The target is RelE from Actinomycetospora, the mRNA-degrading endonuclease of a RelBE toxin-antitoxin system. The binding site spans a partly hydrophobic sheet surface, its flanking loops and the acidic start of a helix.

Target sequence: MYRVETVGEDIDAAIDALPRDFVPAFDDLRSSLQEAPWDIGRPYVASNPRGSRTATFGPEGRGLVLYVVQERERVVALWQVTVAPI

Starting minibinder, 94 residues: GVEWEVKSIRKDKDFFMLVFVKKKDAELPEDIKEALLANDGELTEDDIDTISEITGVDLNEIIKNYDDVEVNAIPWTTDSGEEILFVRISKLPQ

Predicted structure:
């Protein structure tokens, strides 16, 4: 099982500011990242499968998480969380 | 009209973030696509000029208030096929 951590206070704030209808989906994504981070999302750069990864979440896939799996530490580091508003 | 419409702007003391949505018949310029793949999304000055042109948002006006910045972008597609571009302008530490 992995620990999911943010890389800074700005990412914590982005999570706290998520629209209400994105919160359950983000919580589900966080849980999935804890269990099997290599099995969800996709590499940000396809030719760099061990680099950063993206996953979408929430209504219409308008939420995005950029993350890095630090396998040695068993940590998933969240580098960006954002939502594309309608 | 612009090819990419700004949908969100978020400002903080250390960063500036924008979300753009592609309009119909717009394309992300090839040099921007190559930068995203080659540099893990870090944009050059020329890339910043190109994005400013296609979005109508003068990113250099935003940047001028900082001594040194890094500019990064992340593209993705919604479930309905909408193309999104997220841009982050971050103040570099001294």
């Amino acid at each position: 099982m992995y620990r999911v951590e943010t890389v800074g206070e700005d990412i914590d704030a982005a999570i706290d500011a998520l629209p209400r209808d994105f919160v359950p989906a983000f919580d589900d994504l966080r849980s999935s990242l804890q269990e099997a981070p290599w099995d969800i999302g996709r590499p940000y750069v396809a030719s760099n499968p061990r680099g950063s990864r993206t996953a979408t979440f929430g209504p219409e896939g308008r939420g995005l998480v950029l993350y890095v799996v630090q396998e040695r530490e068993r940590v998933v580091a969240l580098w960006q969380v954002t939502v594309a508003p309608i | 009209g612009v090819e990419w419409e700004v949908k969100s702007i978020r400002k903080d003391k250390d960063f500036f973030m924008l979300v753009f949505v592609k309009k119909k018949d717009a394309e992300l310029p090839e040099d921007i696509k190559e930068a995203l793949l080659a540099n893990d999304g870090e944009l050059t000055e020329d890339d910043i000029d190109t994005i400013s042109e296609i979005t109508g948002v003068d990113l250099n006006e935003i940047i001028k208030n900082y001594d040194d910045v890094e500019v990064n972008a992340i593209p993705w597609t919604t479930d309905s096929g909408e193309e999104i571009l997220f841009v982050r302008i971050s103040k570099l530490p001294q």

All structures and binding outcomes here are computed predictions, not experimental measurements.

At the start, binder Ile74 and Trp76, on strand 3, lie against the target sheet around Leu64, while binder Val19, Ile84 and Phe86 cover target Gln80, Thr82 and Ala84 between them. Binder Asp79 meets the target's Glu60–Gly61 loop, and binder Glu82 and Arg88 form salt bridges with target Arg62 and Asp10, respectively. Each candidate edits the parent sequence, meaning the best binder so far.

## Candidate 1

Relative to the parent sequence, Phe15→Tyr/Asp40→His makes the predicted interaction weaker. Binder Tyr15 rests against target Asp10 as phenylalanine does, and loop residue 40 goes from grazing target Tyr44 and Val45 to leaning on Val45. Binder Arg88 gains a hydrogen bond to the backbone of target Trp79, but binder Ile74 and Pro75 lose contact with target Gln80 and Tyr44, respectively. This loosening of strand 3 may outweigh the gains, and neither edit is kept.

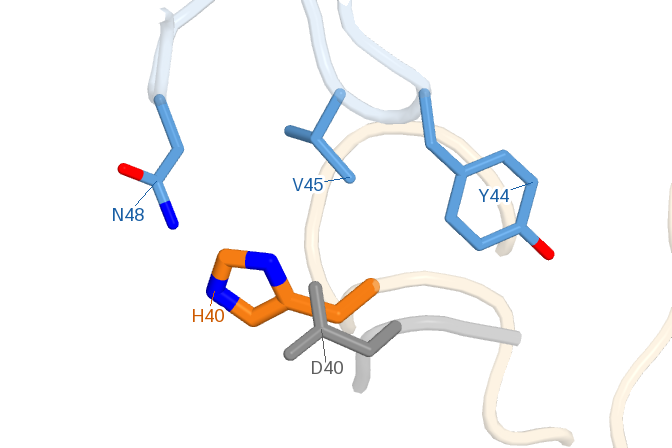
Asp40→His near target Tyr44, Val45 and Asn48, with the old side chain gray, the new one orange and target residues blue. The close-ups each come from a single predicted structure, whose polar contacts are dashed; only those that persist from model to model count as bonds in the text.

## Candidate 2

In short, the prediction for Arg10→Ala is far worse. Binder Arg10, on strand 1, only brushes target Asp10, Ala13 and Ala14, yet with alanine the binder cannot be placed reliably. Losing a positive charge near the acidic target helix is a possible cause. Arginine stays.

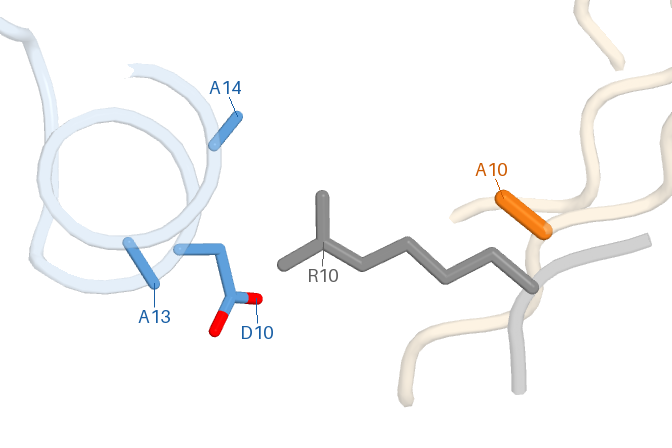
Arg10→Ala beside target Asp10, Ala13 and Ala14.

## Candidate 3

As a result of Thr78→Gln/Asp79→Tyr, predicted affinity decreases sharply. In the parent sequence, Thr78 skims the target's Glu60–Arg62 loop from the end of strand 3. Binder Asp79 rests against target Glu60, pairs backbones with it and hydrogen-bonds to the backbone of target Gly61. The candidate has no dependable bound structure to show which edit does the harm, and both are dropped.

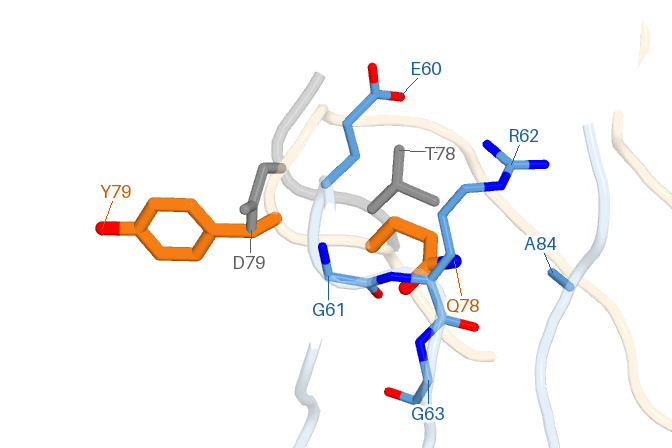
Thr78→Gln/Asp79→Tyr laid onto the parent's pose, near target Glu60, Gly61 and Arg62.

## Candidate 4

Trp76→Leu makes the modelled interaction far weaker than the parent's. The binder's tryptophan touches target Thr56, Arg62, Leu64, Thr82 and Ala84 and hydrogen-bonds to the backbone of target Gly61. Leucine is hydrophobic too, but it lacks the broad ring and its hydrogen-bond donor, which probably explains why no convincing complex emerges. Tryptophan stays.

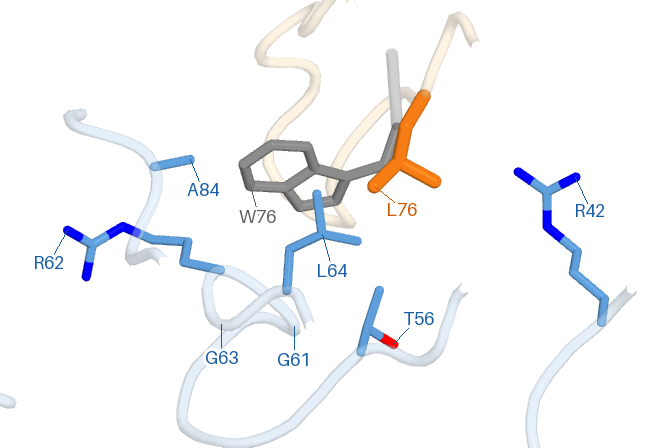
Trp76→Leu among target Thr56, Gly61, Arg62, Leu64 and Ala84.

## Candidate 5

The computed verdict on Val19→Asp/Asn72→Gln is far worse. Binder Val19, on strand 2, sits against target Ala84, whereas binder Asn72, on strand 3, has no lasting contact. The candidate's placement is uncertain. A charge pressed onto a nonpolar patch is a plausible cause, though the edits are not separated. Neither is kept.

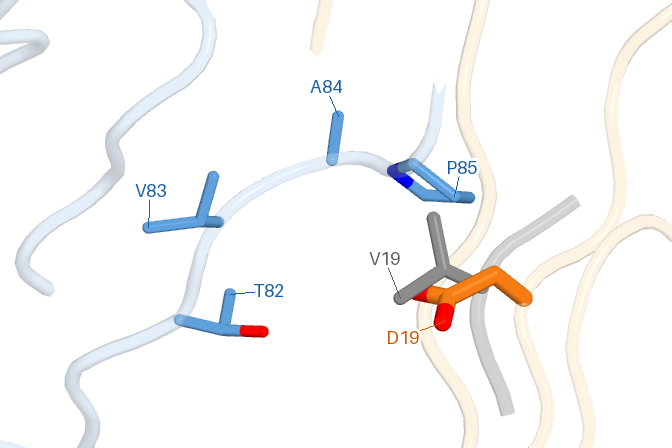
Val19→Asp facing target Thr82, Val83, Ala84 and Pro85.

## Candidate 6

With Glu82→Leu/Arg88→His, expected affinity falls steeply. Both edits remove salt-bridge partners from binder strand 4, the first for target Arg62 and the second for target Asp10. Leucine is uncharged and histidine is short and mostly neutral, so lost charge pairing may be why the binder finds no settled position. The pair is discarded.

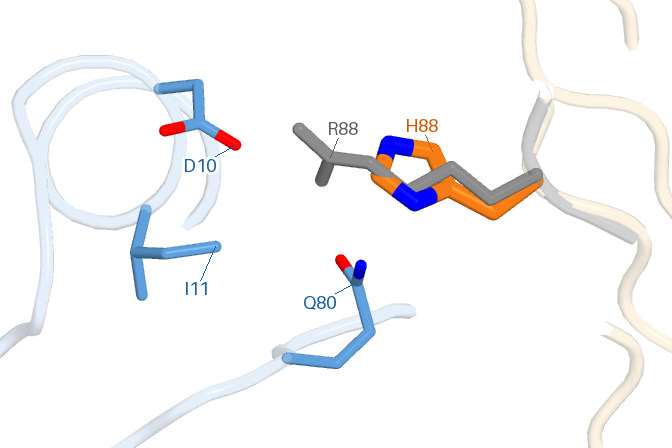
Arg88→His laid onto the parent's pose, near target Asp10, Ile11 and Gln80.

## Candidate 7

Relative to the parent sequence, Trp76→Gly makes predicted binding far weaker. Glycine removes the whole side chain that spans target Thr56, Leu64 and their neighbours, and it makes the strand more flexible. As with leucine, no reliable complex results, suggesting that this patch needs a large ring to cover it. The edit is dropped.

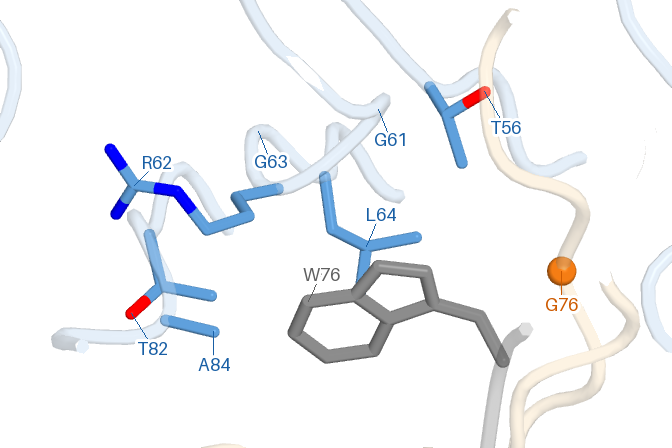
Trp76→Gly among target Thr56, Arg62, Leu64, Thr82 and Ala84.

## Candidate 8

Summed up, Leu36→Ile/Glu82→Lys is predicted to be much worse. Binder Leu36, on helix 1, has only glancing contact with target Tyr44 and Val45, while binder Glu82 pairs with target Arg62. Lysine could turn that attraction into repulsion, but the candidate's contacts are unresolved and the helix edit may contribute. The parent sequence stands.

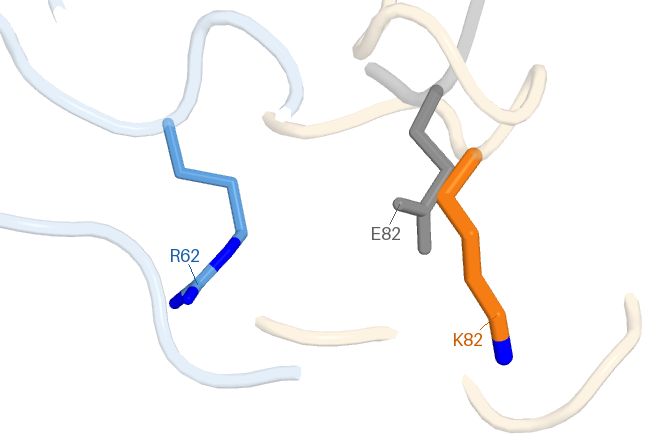
Glu82→Lys opposite target Arg62.

## Candidate 9

As a result of Asp79→Tyr, computed affinity decreases greatly. The binder no longer docks convincingly, so this edit is damaging even without Thr78→Gln. A bulky ring probably cannot reproduce the compact aspartate's fit against target Glu60 or its hydrogen bond to target Gly61. Aspartate stays.

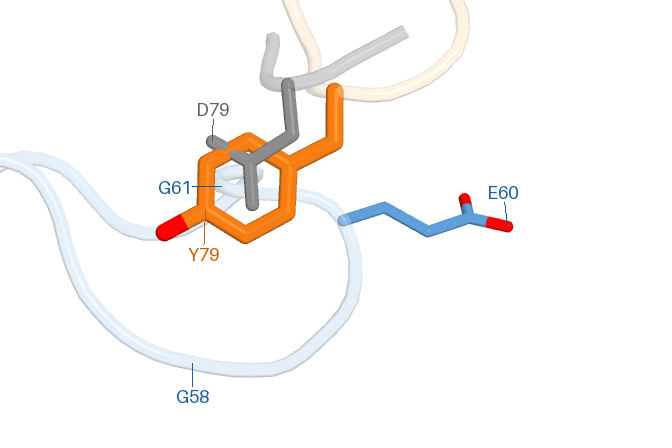
Asp79→Tyr beside target Gly58, Glu60 and Gly61.

## Candidate 10

Lys7→Phe leaves the predicted interaction far weaker than the parent's. Binder Lys7, on strand 1, only grazes target Pro85, and with phenylalanine there is no trustworthy bound arrangement. So light a contact does not explain so large a loss. The edit is not kept.

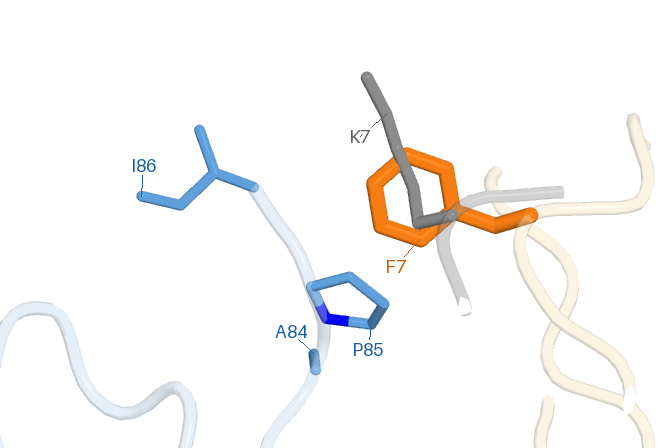
Lys7→Phe near target Ala84, Pro85 and Ile86.

## Candidate 11

The modelled outcome of Asp79→Arg is, simply put, far worse. A positive charge might seem suited to target Glu60, but the binder loses any well-defined placement. The parent's aspartate bonds to the backbone of this target loop, so short reach and the ability to accept a hydrogen bond may matter more than opposite charge. The edit is dropped.

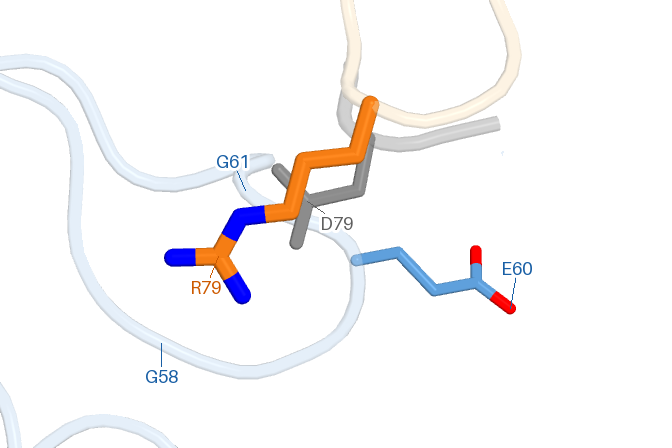
Asp79→Arg beside target Gly58, Glu60 and Gly61.

## Candidate 12

With Arg10→Asn, predicted affinity drops sharply. Arginine's light touch on target Asp10, Ala13 and Ala14 gives way to an unresolved complex. Polar asparagine fails as alanine does, which points to arginine's charge or length, although its contacts are too faint to settle the matter. Arginine stays.

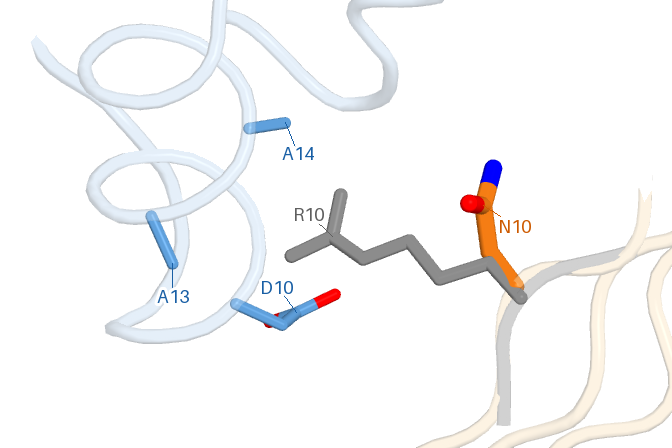
Arg10→Asn laid onto the parent's pose, near target Asp10, Ala13 and Ala14.

## Candidate 13

Relative to the parent sequence, Leu36→Met/Asp40→Ile makes the computed interaction weaker. Both original residues skim target Tyr44 and Val45. Afterwards, binder Met36 has no persistent contact and binder Ile40 only brushes target Tyr44, so the added hydrophobic surface seems to buy no packing. Neither edit is kept.

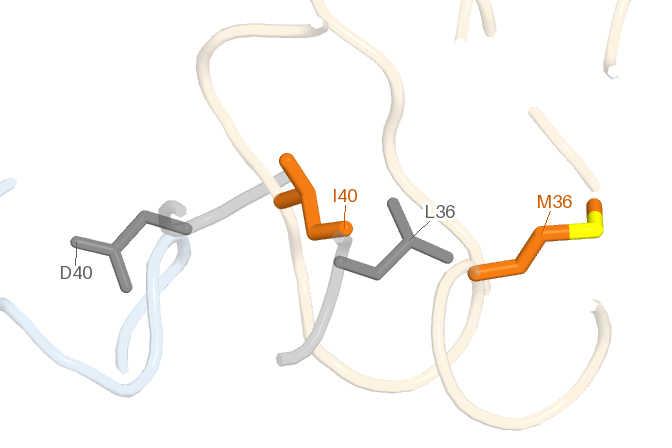
Leu36→Met/Asp40→Ile with the old binder laid onto the new pose and no target residue close enough to draw.

## Candidate 14

In a word, the prediction for Asp14→Asn/Leu37→Glu is better. On binder helix 1, Glu37 settles against target Val45, which leucine only grazes. Binder loop residue 14 has no steady contact in either form, though removing its negative charge may ease the approach to the acidic target helix. Either edit could be responsible, and both enter the parent sequence.

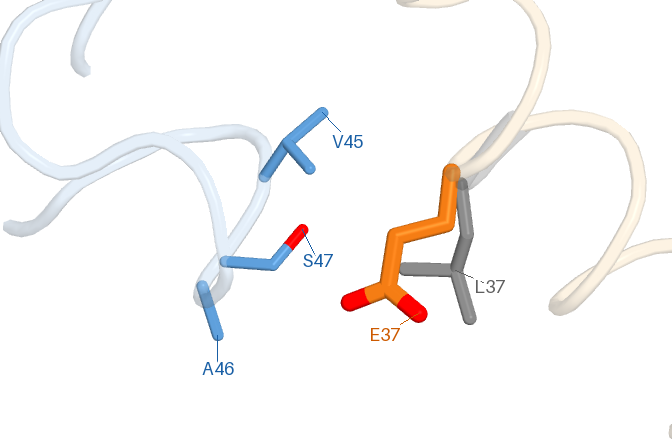
Leu37→Glu next to target Val45, Ala46 and Ser47.

## Candidate 15

As a result of Gly41→Ile/Asp79→Leu, expected affinity decreases greatly. Binder Ile41, in a loop, makes fuller contact with target Tyr44 than glycine does, but binder Glu37 loses its packing against target Val45. Binder Leu79 keeps the backbone pairing and packing with target Glu60 while losing the hydrogen bond to target Gly61. That loss fits the other results at position 79, though Gly41→Ile may share the blame. Both edits are dropped.

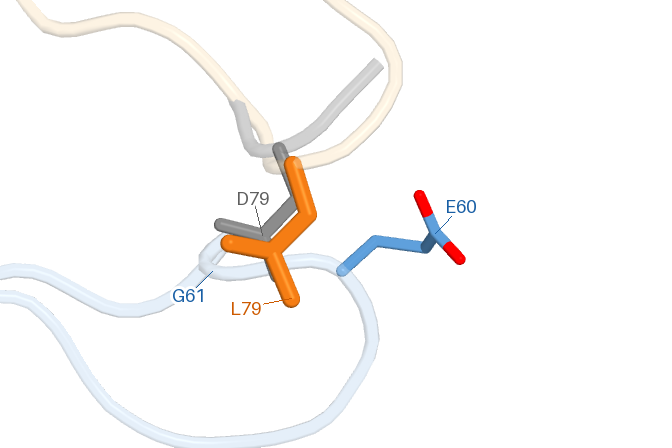
Asp79→Leu beside target Glu60 and Gly61.

## Candidate 16

Glu27→Lys/Glu37→Leu makes the modelled interaction weaker than the parent's. Binder loop residue 27 has no stable contact before or after, and restoring leucine at binder position 37 trades packing against target Val45 for a light touch on it and target Tyr44. This supports a role for glutamate, but the charge reversal at 27 could also matter. The parent sequence stands.

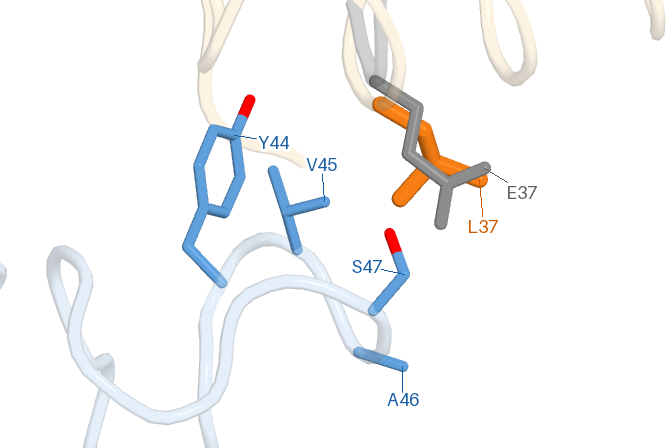
Glu37→Leu near target Tyr44, Val45, Ala46 and Ser47.

## Candidate 17

The computed verdict on Met17→Thr is better. Methionine, on binder strand 2, brushes target Asp10 and Gln80, while threonine makes no regular contact. The gains appear nearby, where binder Lys13 forms a salt bridge with target Glu9 and a backbone hydrogen bond to target Asp10. Against that, binder Arg88 loses its salt bridge to target Asp10, and binder Asp12 comes close to that like charge. A smaller, strand-favoring side chain may let the adjoining loop settle onto the target helix. The edit joins the parent sequence.

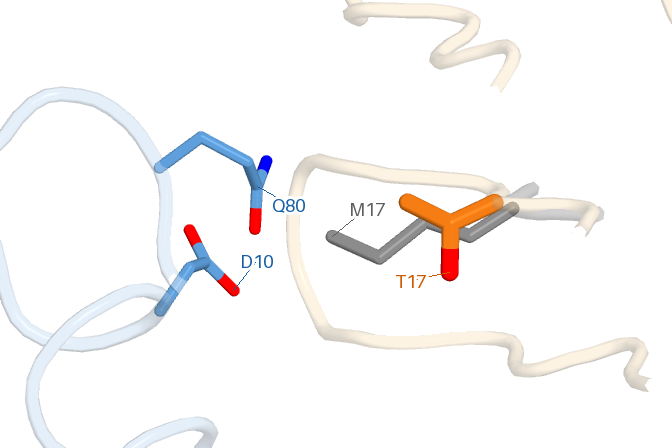
Met17→Thr near target Asp10 and Gln80.

## Candidate 18

With Lys7→Thr/Asp12→Glu, predicted affinity decreases. In the current parent sequence Lys7 lies against target Pro85, which threonine scarcely reaches. Binder Glu12 keeps the loop's negative charge near target Asp10 and now presses against it. Lost packing, added repulsion or both may be responsible, and neither edit is kept.

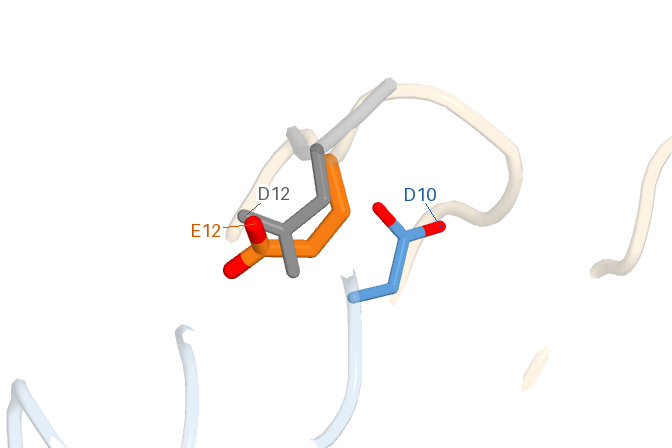
Asp12→Glu beside target Asp10.

## The resulting design

The best design overall is candidate 17, which carries Asp14→Asn/Met17→Thr/Leu37→Glu. It is predicted to bind far better than the start, with a confidently modelled interface.

Final sequence: GVEWEVKSIRKDKNFFTLVFVKKKDAELPEDIKEALEANDGELTEDDIDTISEITGVDLNEIIKNYDDVEVNAIPWTTDSGEEILFVRISKLPQ

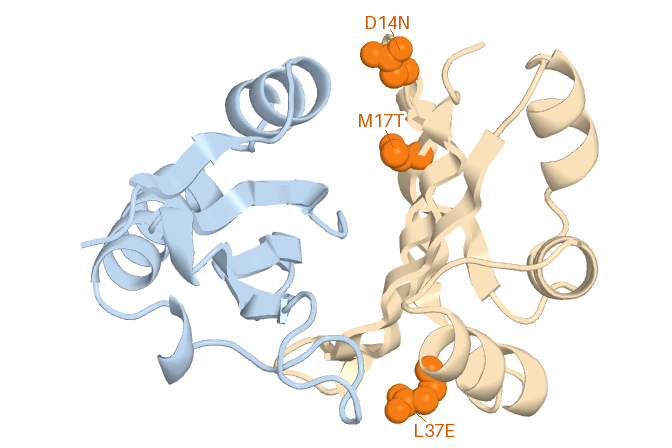
The whole final complex, with the target pale blue, the binder pale orange and side chains that differ from the start as orange spheres.

## What this target wants

The predictions favor a hydrophobic centre built on binder Trp76, whose broad ring covers the target sheet and bonds to the neighbouring loop. Binder Val19, Ile74, Pro75, Ile84 and Phe86 extend this nonpolar surface, although of these only Val19 is edited, and never alone. At one edge, the favored binder residues are a short hydrogen-bond acceptor, Asp79, for the backbone of target Gly61 and an acidic Glu82 opposite target Arg62.

At the target's acidic helix, the predictions favor basic or neutral polar binder residues: Arg10, Lys13 and Asn14, with a small Thr17 nearby. In the final complex, binder Asn14 hydrogen-bonds to target Asp10 and binder Arg88 to the backbone of target Trp79. Binder Lys7 is preferred beside target Pro85. Support for binder Glu37 is less certain, since it comes from paired edits and its contact with target Val45 is not among the final steady ones.

The changes to avoid, by these predictions, are shrinking binder Trp76, replacing binder Asp79 or Arg10, and putting phenylalanine at position 7. Paired edits also caution against placing a charge at binder position 19, removing the acid at 82, and adding bulk at 40 or 41.